Student: The target is a bacterial YgiT-type zinc finger, and the binder is a nanobody.

Target sequence: MIRHCNICKTGELKPGLTHVTLNRKSAIIIIKDVPAEICDNCGEFYLDEPRTEAVLAIAENASRSGSEVEIKRFQAA

Starting nanobody: QLQLVESGGGLVQAGGSMRLSCAASRNIDFLYMGWHRQAPGKQRELVAKIGDDETDYADSVKGRFTISRDNTKNTVYLQMNSLKVEDTAVYYCAAGLSERSIAYWGQGTQVTVSS

This is the structural model for those sequences.
């Protein structure tokens, strides 16, 4: 099953790793090496729900430290 | 896991106003939030989106609709003014990790604008 990018309408989604940057007014959380489907034309990334939940959990935990910038590495389940 | 529940829809006369709410089952601080709509026989379309510092609107609703969020209540709002019959649709709350990548959808709430 080949999925096409919903943004550019022409690229194919390919498995890869992306960095996800999450912004909050007082904090920036960067989560490195997140497995994602990535458009080979425009570079937009797509995460399924389990990976999205994992990314959010990492970000929420990091935000509790009170740091303004956190860089974390995604750990696959 | 994240559940989005829309409310506030119903019947309203053209020219009227209506406010939609979307309650999230968890913290939305890091999420791009948005409203989409789908009229009968049409594709679902973006209405409005809101990130950390930015809002954006479809041309057809610009100046009439306002998206806002209250992260302390995990809720997103859509204030709809000067409603037109063409605004009749099911309105869906949406959430994702990027401004264009949607991972979660609500069940939708019907908005019907009568002439």
């Amino acid at each position: 099953m080949i999925r096409h990018c919903n943004i550019c309408k022409t690229g194919e989604l390919k498995p890869g790793l992306t960095h996800v940057t999450l912004n909050r007014k007082s904090a920036i959380i960067i989560i490195k090496d997140v497995p994602a489907e990535i458009c080979d034309n425009c570079g937009e990334f797509y995460l399924d729900e389990p990976r999205t939940e994992a990314v959010l959990a990492i970000a929420e935990n990091a935000s509790r430290s009170g740091s303004e910038v956190e860089i974390k590495r995604f750990q696959a389940a | 896991q994240l559940q989005l529940v829309e409310s506030g829809g119903g019947l309203v006369q053209a020219g009227g106003s209506m406010r939609l709410s979307c309650a999230a089952s968890r913290n939305i601080d890091f999420l791009y939030m948005g409203w989409h709509r789908q009229a009968p026989g049409k594709q679902r379309e973006l209405v409005a989106k809101i990130g950390d510092d930015e809002t954006d609107y479809a041309d057809s609703v610009k100046g009439r609709f306002t998206i806002s969020r209250d992260n302390t209540k995990n809720t997103v709002y859509l204030q709809m003014n000067s409603l037109k019959v063409e605004d009749t649709a099911v309105y869906y709350c949406a959430a994702g990790l990027s401004e264009r990548s949607i991972a979660y959808w609500g069940q939708g709430t019907q908005v019907t604008v009568s002439s």

With each chain numbered sequentially, rather than by an antibody scheme, how does the nanobody sit?

Tutor: Every structure and binding outcome here is a prediction from a modeled interface, not a measurement. In CDR1, Phe30 lies against target Leu22, Asn23, Arg24, Ile29, Ala59, Glu60 and Ser63, while Arg26 forms salt bridges with target Glu53 and Glu60. In CDR3, Leu97, Ala103 and Tyr104 rest on the target helix around Thr52. Between them, Ser98 hydrogen-bonds to target Glu44, Arg100 touches target Ile7, and Ser101 bonds to the backbone of target Phe45. This design is our first template.

Student: What happens with S98F, R100T, S101T and Y104I?

Tutor: The variant is a comparable predicted binder, so the template stays. Phe98 trades the hydrogen bond to target Glu44 for packing on target Val20 and Phe45. Neither threonine holds a steady contact, and Ile104, lacking a hydroxyl, loses the bond to target Glu53. New nonpolar packing may offset the lost polar contacts.

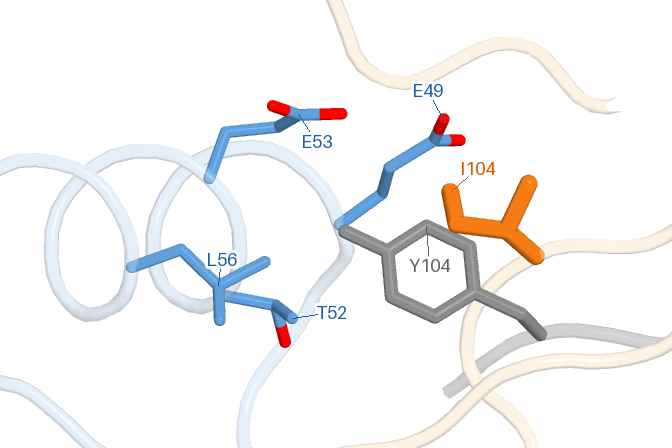
Y104I beside target Glu49, Thr52 and Glu53, with the old side chain gray, the new one orange and target residues blue. In every panel, a dashed line is a polar contact in that particular model; the text follows the consensus of the predictions, so the two can differ.

Student: And Y32L, E99D and S101N?

Tutor: Predicted binding is about the same, and nothing carries forward. Asn101 packs on target Phe45 and bonds to the target backbone at Leu47 instead of Phe45, while binder Ser98 loses its hydrogen bond. Binder positions 32 and 99 have little or no contact either way.

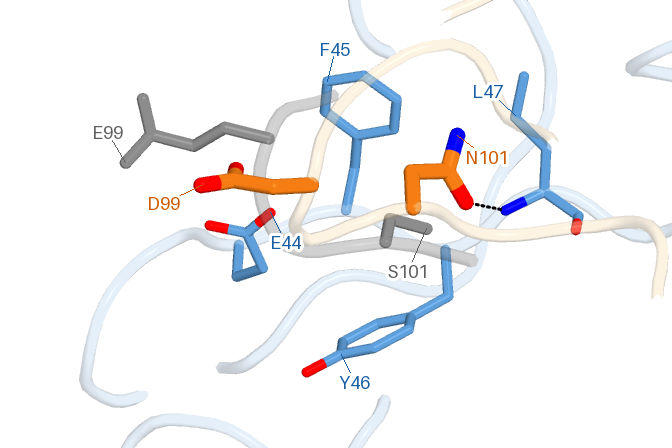
S101N and E99D with target Glu44, Phe45, Tyr46 and Leu47.

Student: What about G51E, L97F, R100K and A103L?

Tutor: That gives a poorer predicted binder, with no reliable placement on the target. The template's Leu97 and Ala103 sit against the target helix, so larger side chains might crowd it, but there are no new contacts to check that against.

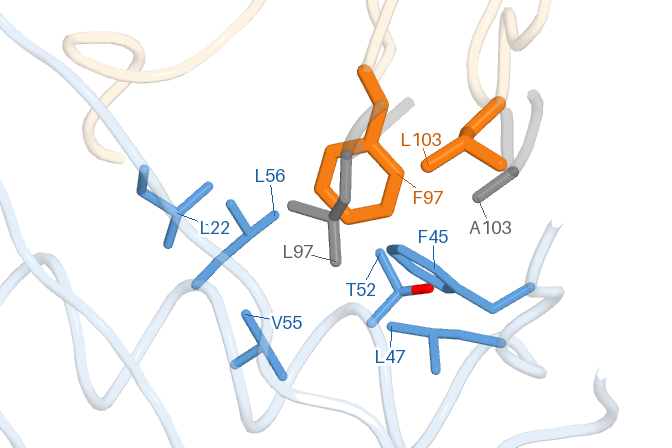
L97F and A103L with target Leu47, Thr52, Val55 and Leu56.

Student: How do F30L, L97V, S98Y and R100I fare?

Tutor: This too is a poorer predicted binder, and its position is uncertain. Removing the widely contacting ring of binder Phe30 is a plausible cause, though any of the four substitutions could contribute.

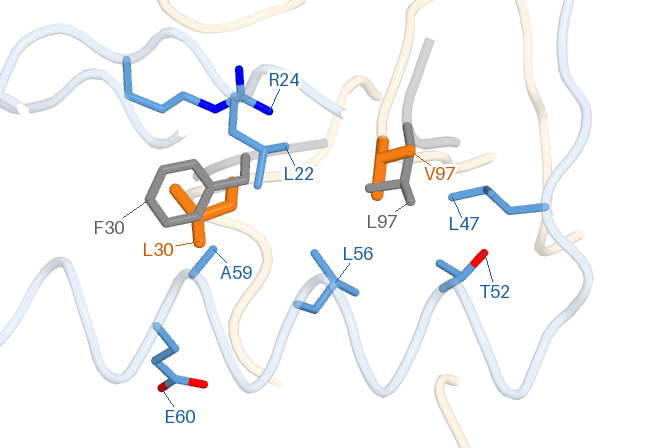
F30L and L97V with target Leu22, Arg24, Leu47 and Leu56.

Student: Suppose L97V comes with S98N.

Tutor: The variant is neither a better nor a poorer predicted binder, so the template holds. Val97 keeps target Leu56 and exchanges target Thr52 and Val55 for Leu22 and Leu47, still a hydrophobic setting. Asn98 retains the bond to target Glu44 and adds one to the backbone of target Phe45, without evident net benefit.

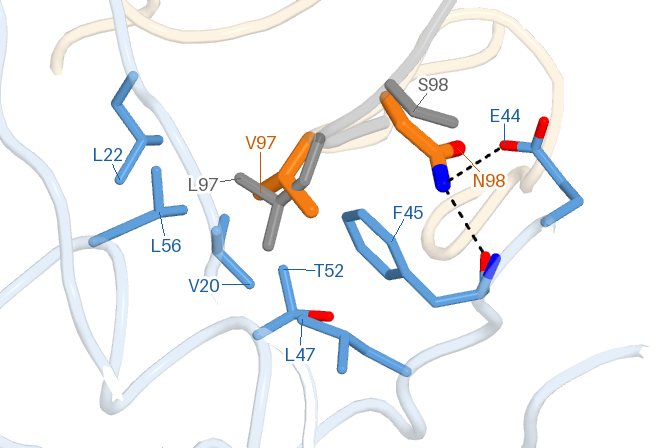
L97V and S98N with target Leu22, Glu44, Phe45 and Leu47.

Student: And L97V with G51D?

Tutor: Again we have a similar predicted binder and keep the template. Where glycine offers no side chain, Asp51 forms a salt bridge with target Arg24. Val97 packs only on target Leu47, and binder Ser98 loses its bond to target Glu44, so gains and losses may cancel.

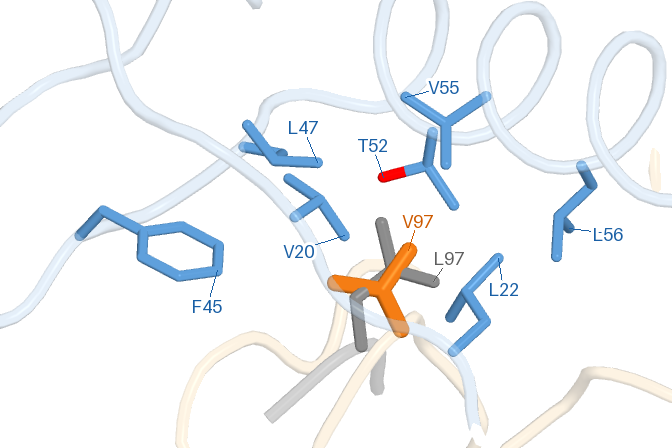
L97V with target Leu47, Thr52, Val55 and Leu56.

Student: What do G51D, L97V, R100N and S101N do together?

Tutor: They make a better predicted binder, which becomes the template. Asp51 and Val97 behave as in the previous variant, so the difference points to the asparagines. Asn100 packs on target Glu44 as well as Ile7, and Asn101 bonds to the target backbone at both Phe45 and Leu47. An amide can donate and accept hydrogen bonds, which probably suits this stretch of backbone, although S101N brings no net gain in its earlier combination.

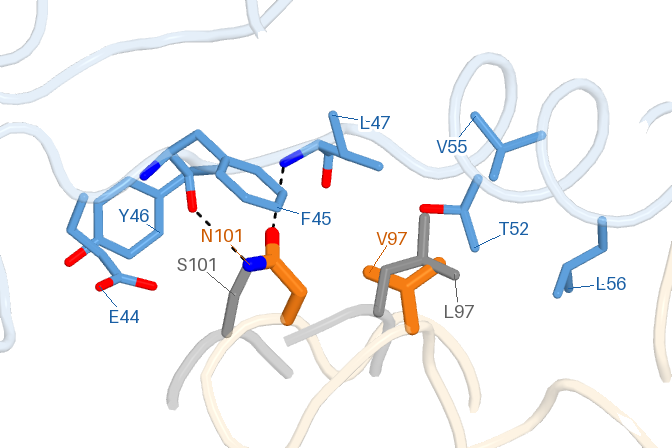
L97V and S101N with target Phe45, Tyr46, Leu47 and Thr52.

Student: What comes of D29E, E54R and A103V?

Tutor: A better predicted binder results, and all three carry forward. Glu29 keeps the backbone bond to target Arg24 and, being longer, also reaches target Ser26. Val103 extends alanine's packing from target Thr52 to Glu49, and binder Asn100 gains a hydrogen bond to target Glu44. Arg54 has no steady contact, but the individual contributions cannot be separated.

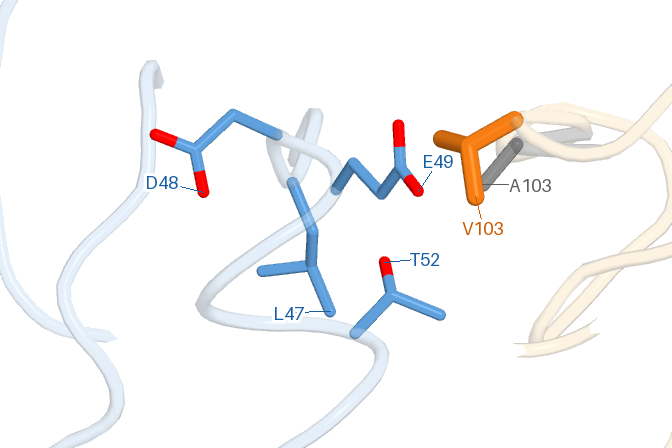
A103V with target Leu47, Asp48, Glu49 and Thr52.

Student: How about Y32V, D52K, N100Q and N101D?

Tutor: This is a much poorer predicted binder. Lys52 loses aspartate's packing on target Arg24 and its bond to the backbone of target Lys25, and brings positive charge to an already positive patch. Gln100 drops the hydrogen bond to target Glu44, and Asp101 drops the one to target Phe45. The damage may come from both loops.

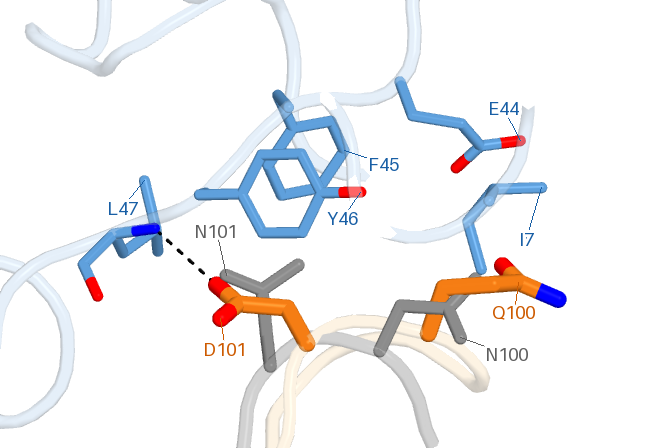
N101D and N100Q with target Ile7, Glu44, Phe45 and Leu47.

Student: And E29R, D52Y, V97T and Y104I?

Tutor: It is a far poorer predicted binder, without a dependable pose. Two acidic side chains disappear near target Arg24, a polar threonine replaces the valine facing target Leu47, and the tyrosine bonded to target Glu53 is gone. Any of these might matter.

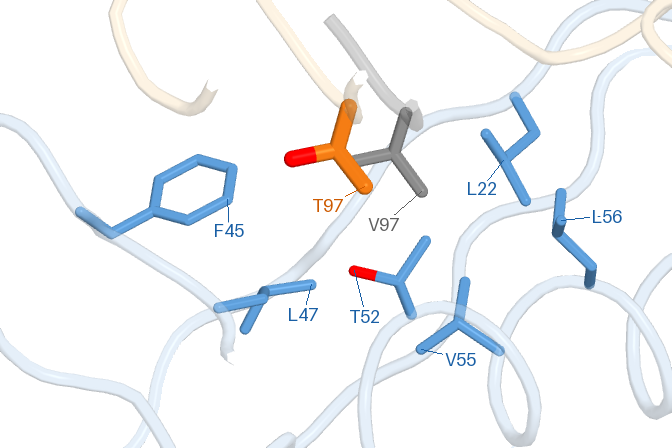
V97T with target Leu22, Phe45, Leu47 and Leu56.

Student: What about R54D and S98N?

Tutor: The pair yields a better predicted binder and a new template. Binder position 54 has no steady contact before or after, and Asn98 only grazes target Phe45, where serine has no steady partner. The contacts don't explain the gain.

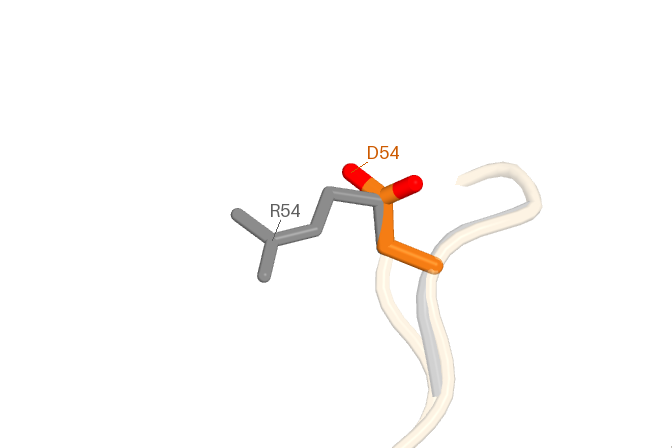
R54D, with no target residue close enough to be drawn.

Student: What follows from F30L, N98D, N100R and V103L?

Tutor: The variant is a much poorer predicted binder. Leu30 loses the ring's contacts with target Leu22 and Ile29, and binder Arg26 loses its salt bridge to target Glu60. Arg100 gains a salt bridge with target Glu44, apparently too little to compensate. Asp98 and Leu103 keep their predecessors' partners.

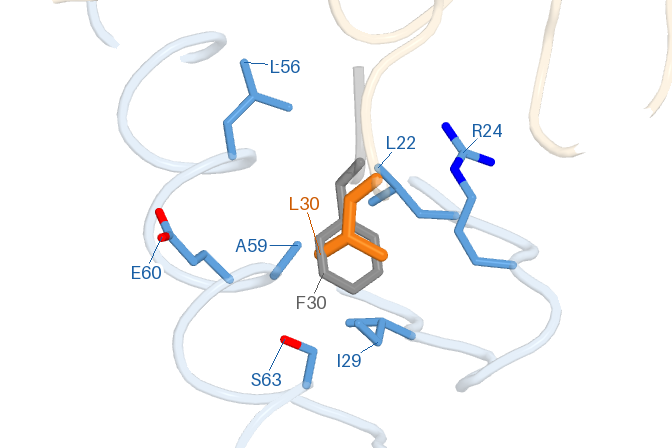
F30L with target Leu22, Arg24, Ile29 and Ala59.

Student: And E29D, N100R and V103A, which restore starting residues?

Tutor: They give a poorer predicted binder. The shorter Asp29 no longer reaches target Ser26, and binder Val97 loses target Leu47, although Ala103 keeps valine's partners. Arg100 again pairs with target Glu44, so an added salt bridge need not mean a better design.

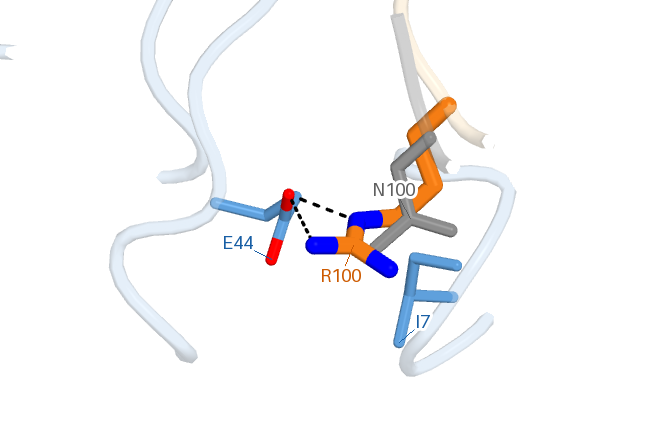
N100R with target Ile7 and Glu44.

Student: How does F30V with G51 restored, that is D51G, compare?

Tutor: It is a far poorer predicted binder than the template. Small Val30 retains target Leu22 and Arg24 but loses Ile29, Ala59 and Ser63, so it no longer spans strand and helix. Gly51 also gives up the salt bridge to target Arg24. Both losses plausibly count.

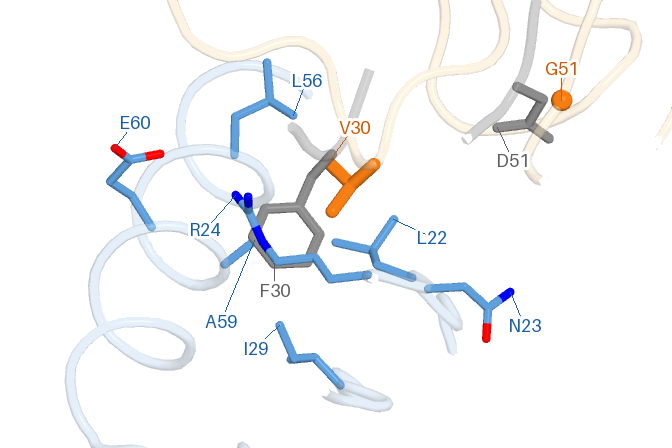
F30V and D51G with target Leu22, Arg24, Ile29 and Ala59.

Student: What about R26Y, V97G and N101I?

Tutor: These produce a much poorer predicted binder that cannot be placed with confidence. Chemically, Tyr26 cannot form arginine's salt bridges to target Glu53 and Glu60, Gly97 has no side chain to lay on target Leu47, and Ile101 has no amide for the target backbone. Which matters most is unresolved.

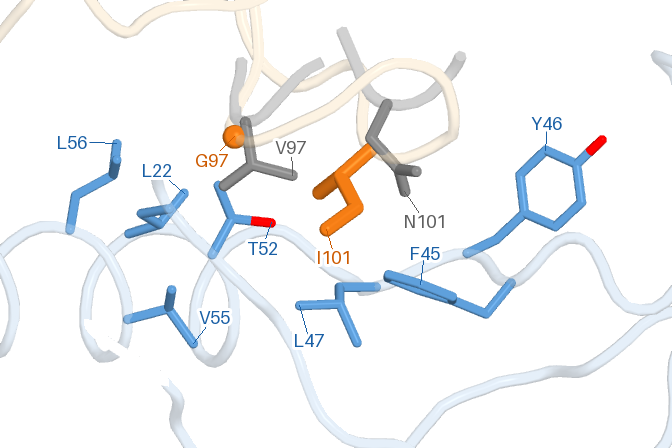
N101I and V97G with target Phe45, Tyr46 and Leu47.

Student: And N27E with D52S?

Tutor: The result is a poorer predicted binder. Glu27 still touches target Glu60, but now puts like charges together. Ser52 only brushes target Asn23, Arg24 and Lys25, without aspartate's hydrogen bond to the backbone. Repulsion and a looser fit probably outweigh a new salt bridge from binder Glu29 to target Arg24.

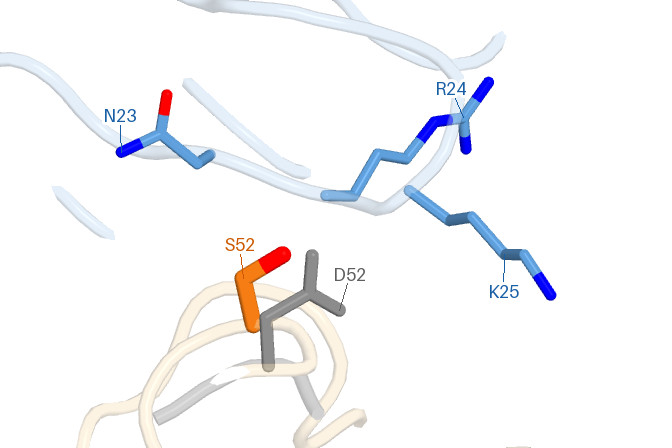
D52S with target Asn23, Arg24 and Lys25.

Student: What do F30L and D53E do?

Tutor: They make a poorer predicted binder. Glu53 in the binder preserves aspartate's salt bridge with target Lys25, whereas Leu30 loses target Leu22 and Ser63. That makes the missing ring the likelier cause, though it isn't isolated.

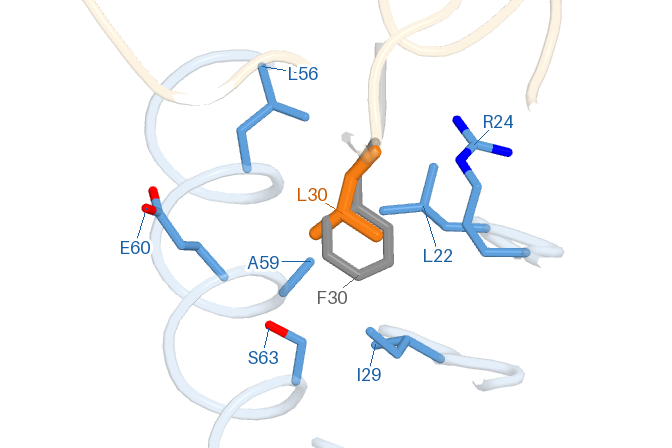
F30L with target Leu22, Ile29, Ala59 and Ser63.

Student: How about E29W, F30Y, Y32A and V103H?

Tutor: This variant is a far poorer predicted binder. Trp29 replaces hydrogen bonds to target Arg24 and Ser26 with packing. Tyr30 bonds to target Glu60 but loses target Ile29 and Ser63, His103 adds a bond to the backbone of target Leu47, and Ala32 remains marginal. Meanwhile, binder Leu2 and Arg26 lose their links to target Glu53 and Glu60, respectively, suggesting that the added bulk disturbs the fit along the helix.

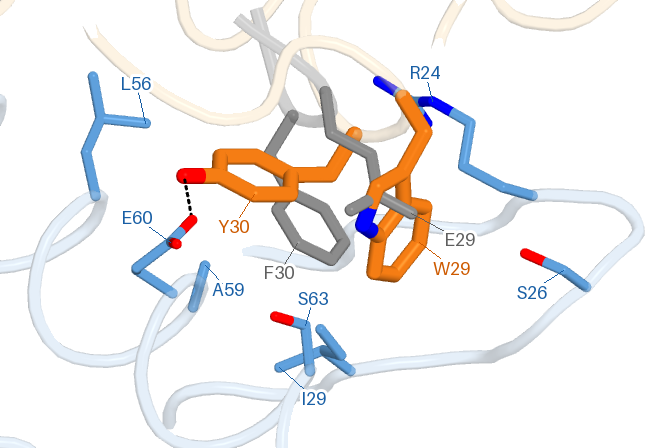
F30Y and E29W with target Arg24, Ser26, Ile29 and Glu60.

Student: Which design is best overall?

Tutor: It is the template carrying D29E, G51D, E54D, L97V, S98N, R100N, S101N and A103V. It is a far better predicted binder than the start, with a moderately confident modeled interface.

Final nanobody: QLQLVESGGGLVQAGGSMRLSCAASRNIEFLYMGWHRQAPGKQRELVAKIDDDDTDYADSVKGRFTISRDNTKNTVYLQMNSLKVEDTAVYYCAAGVNENNIVYWGQGTQVTVSS

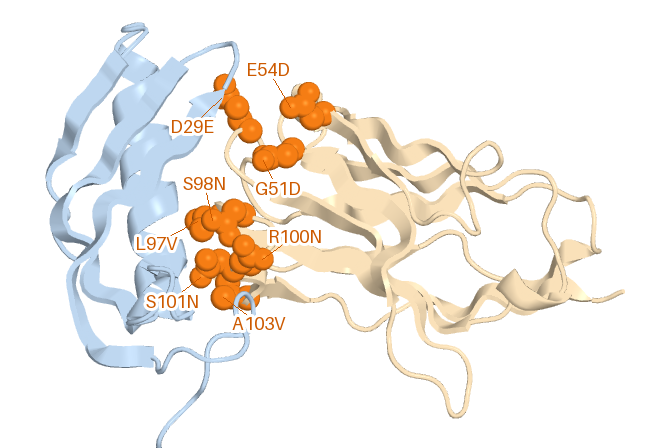
The final complex, with the target pale blue, the binder pale orange and side chains that differ from the start as orange spheres.

Student: So what does this target want from a binder?

Tutor: In CDR1, the predictions favor Phe30 spanning the target's strand and helix, Arg26 pairing with the helix's glutamates, and Glu29 reaching target Ser26. In CDR2, they favor aspartates at 51, 52 and 53 facing target Arg24 and Lys25. In CDR3, they favor a modest aliphatic residue at 97, asparagines at 100 and 101 for target Glu44 and the nearby backbone, and Val103 and Tyr104 against the helix.

They disfavor replacing binder Phe30 or Asp52, placing an acid beside target Glu60, and adding bulk at the expense of existing hydrogen bonds. Because the substitutions come in groups, these predicted preferences are firmer as a combination than at any single position.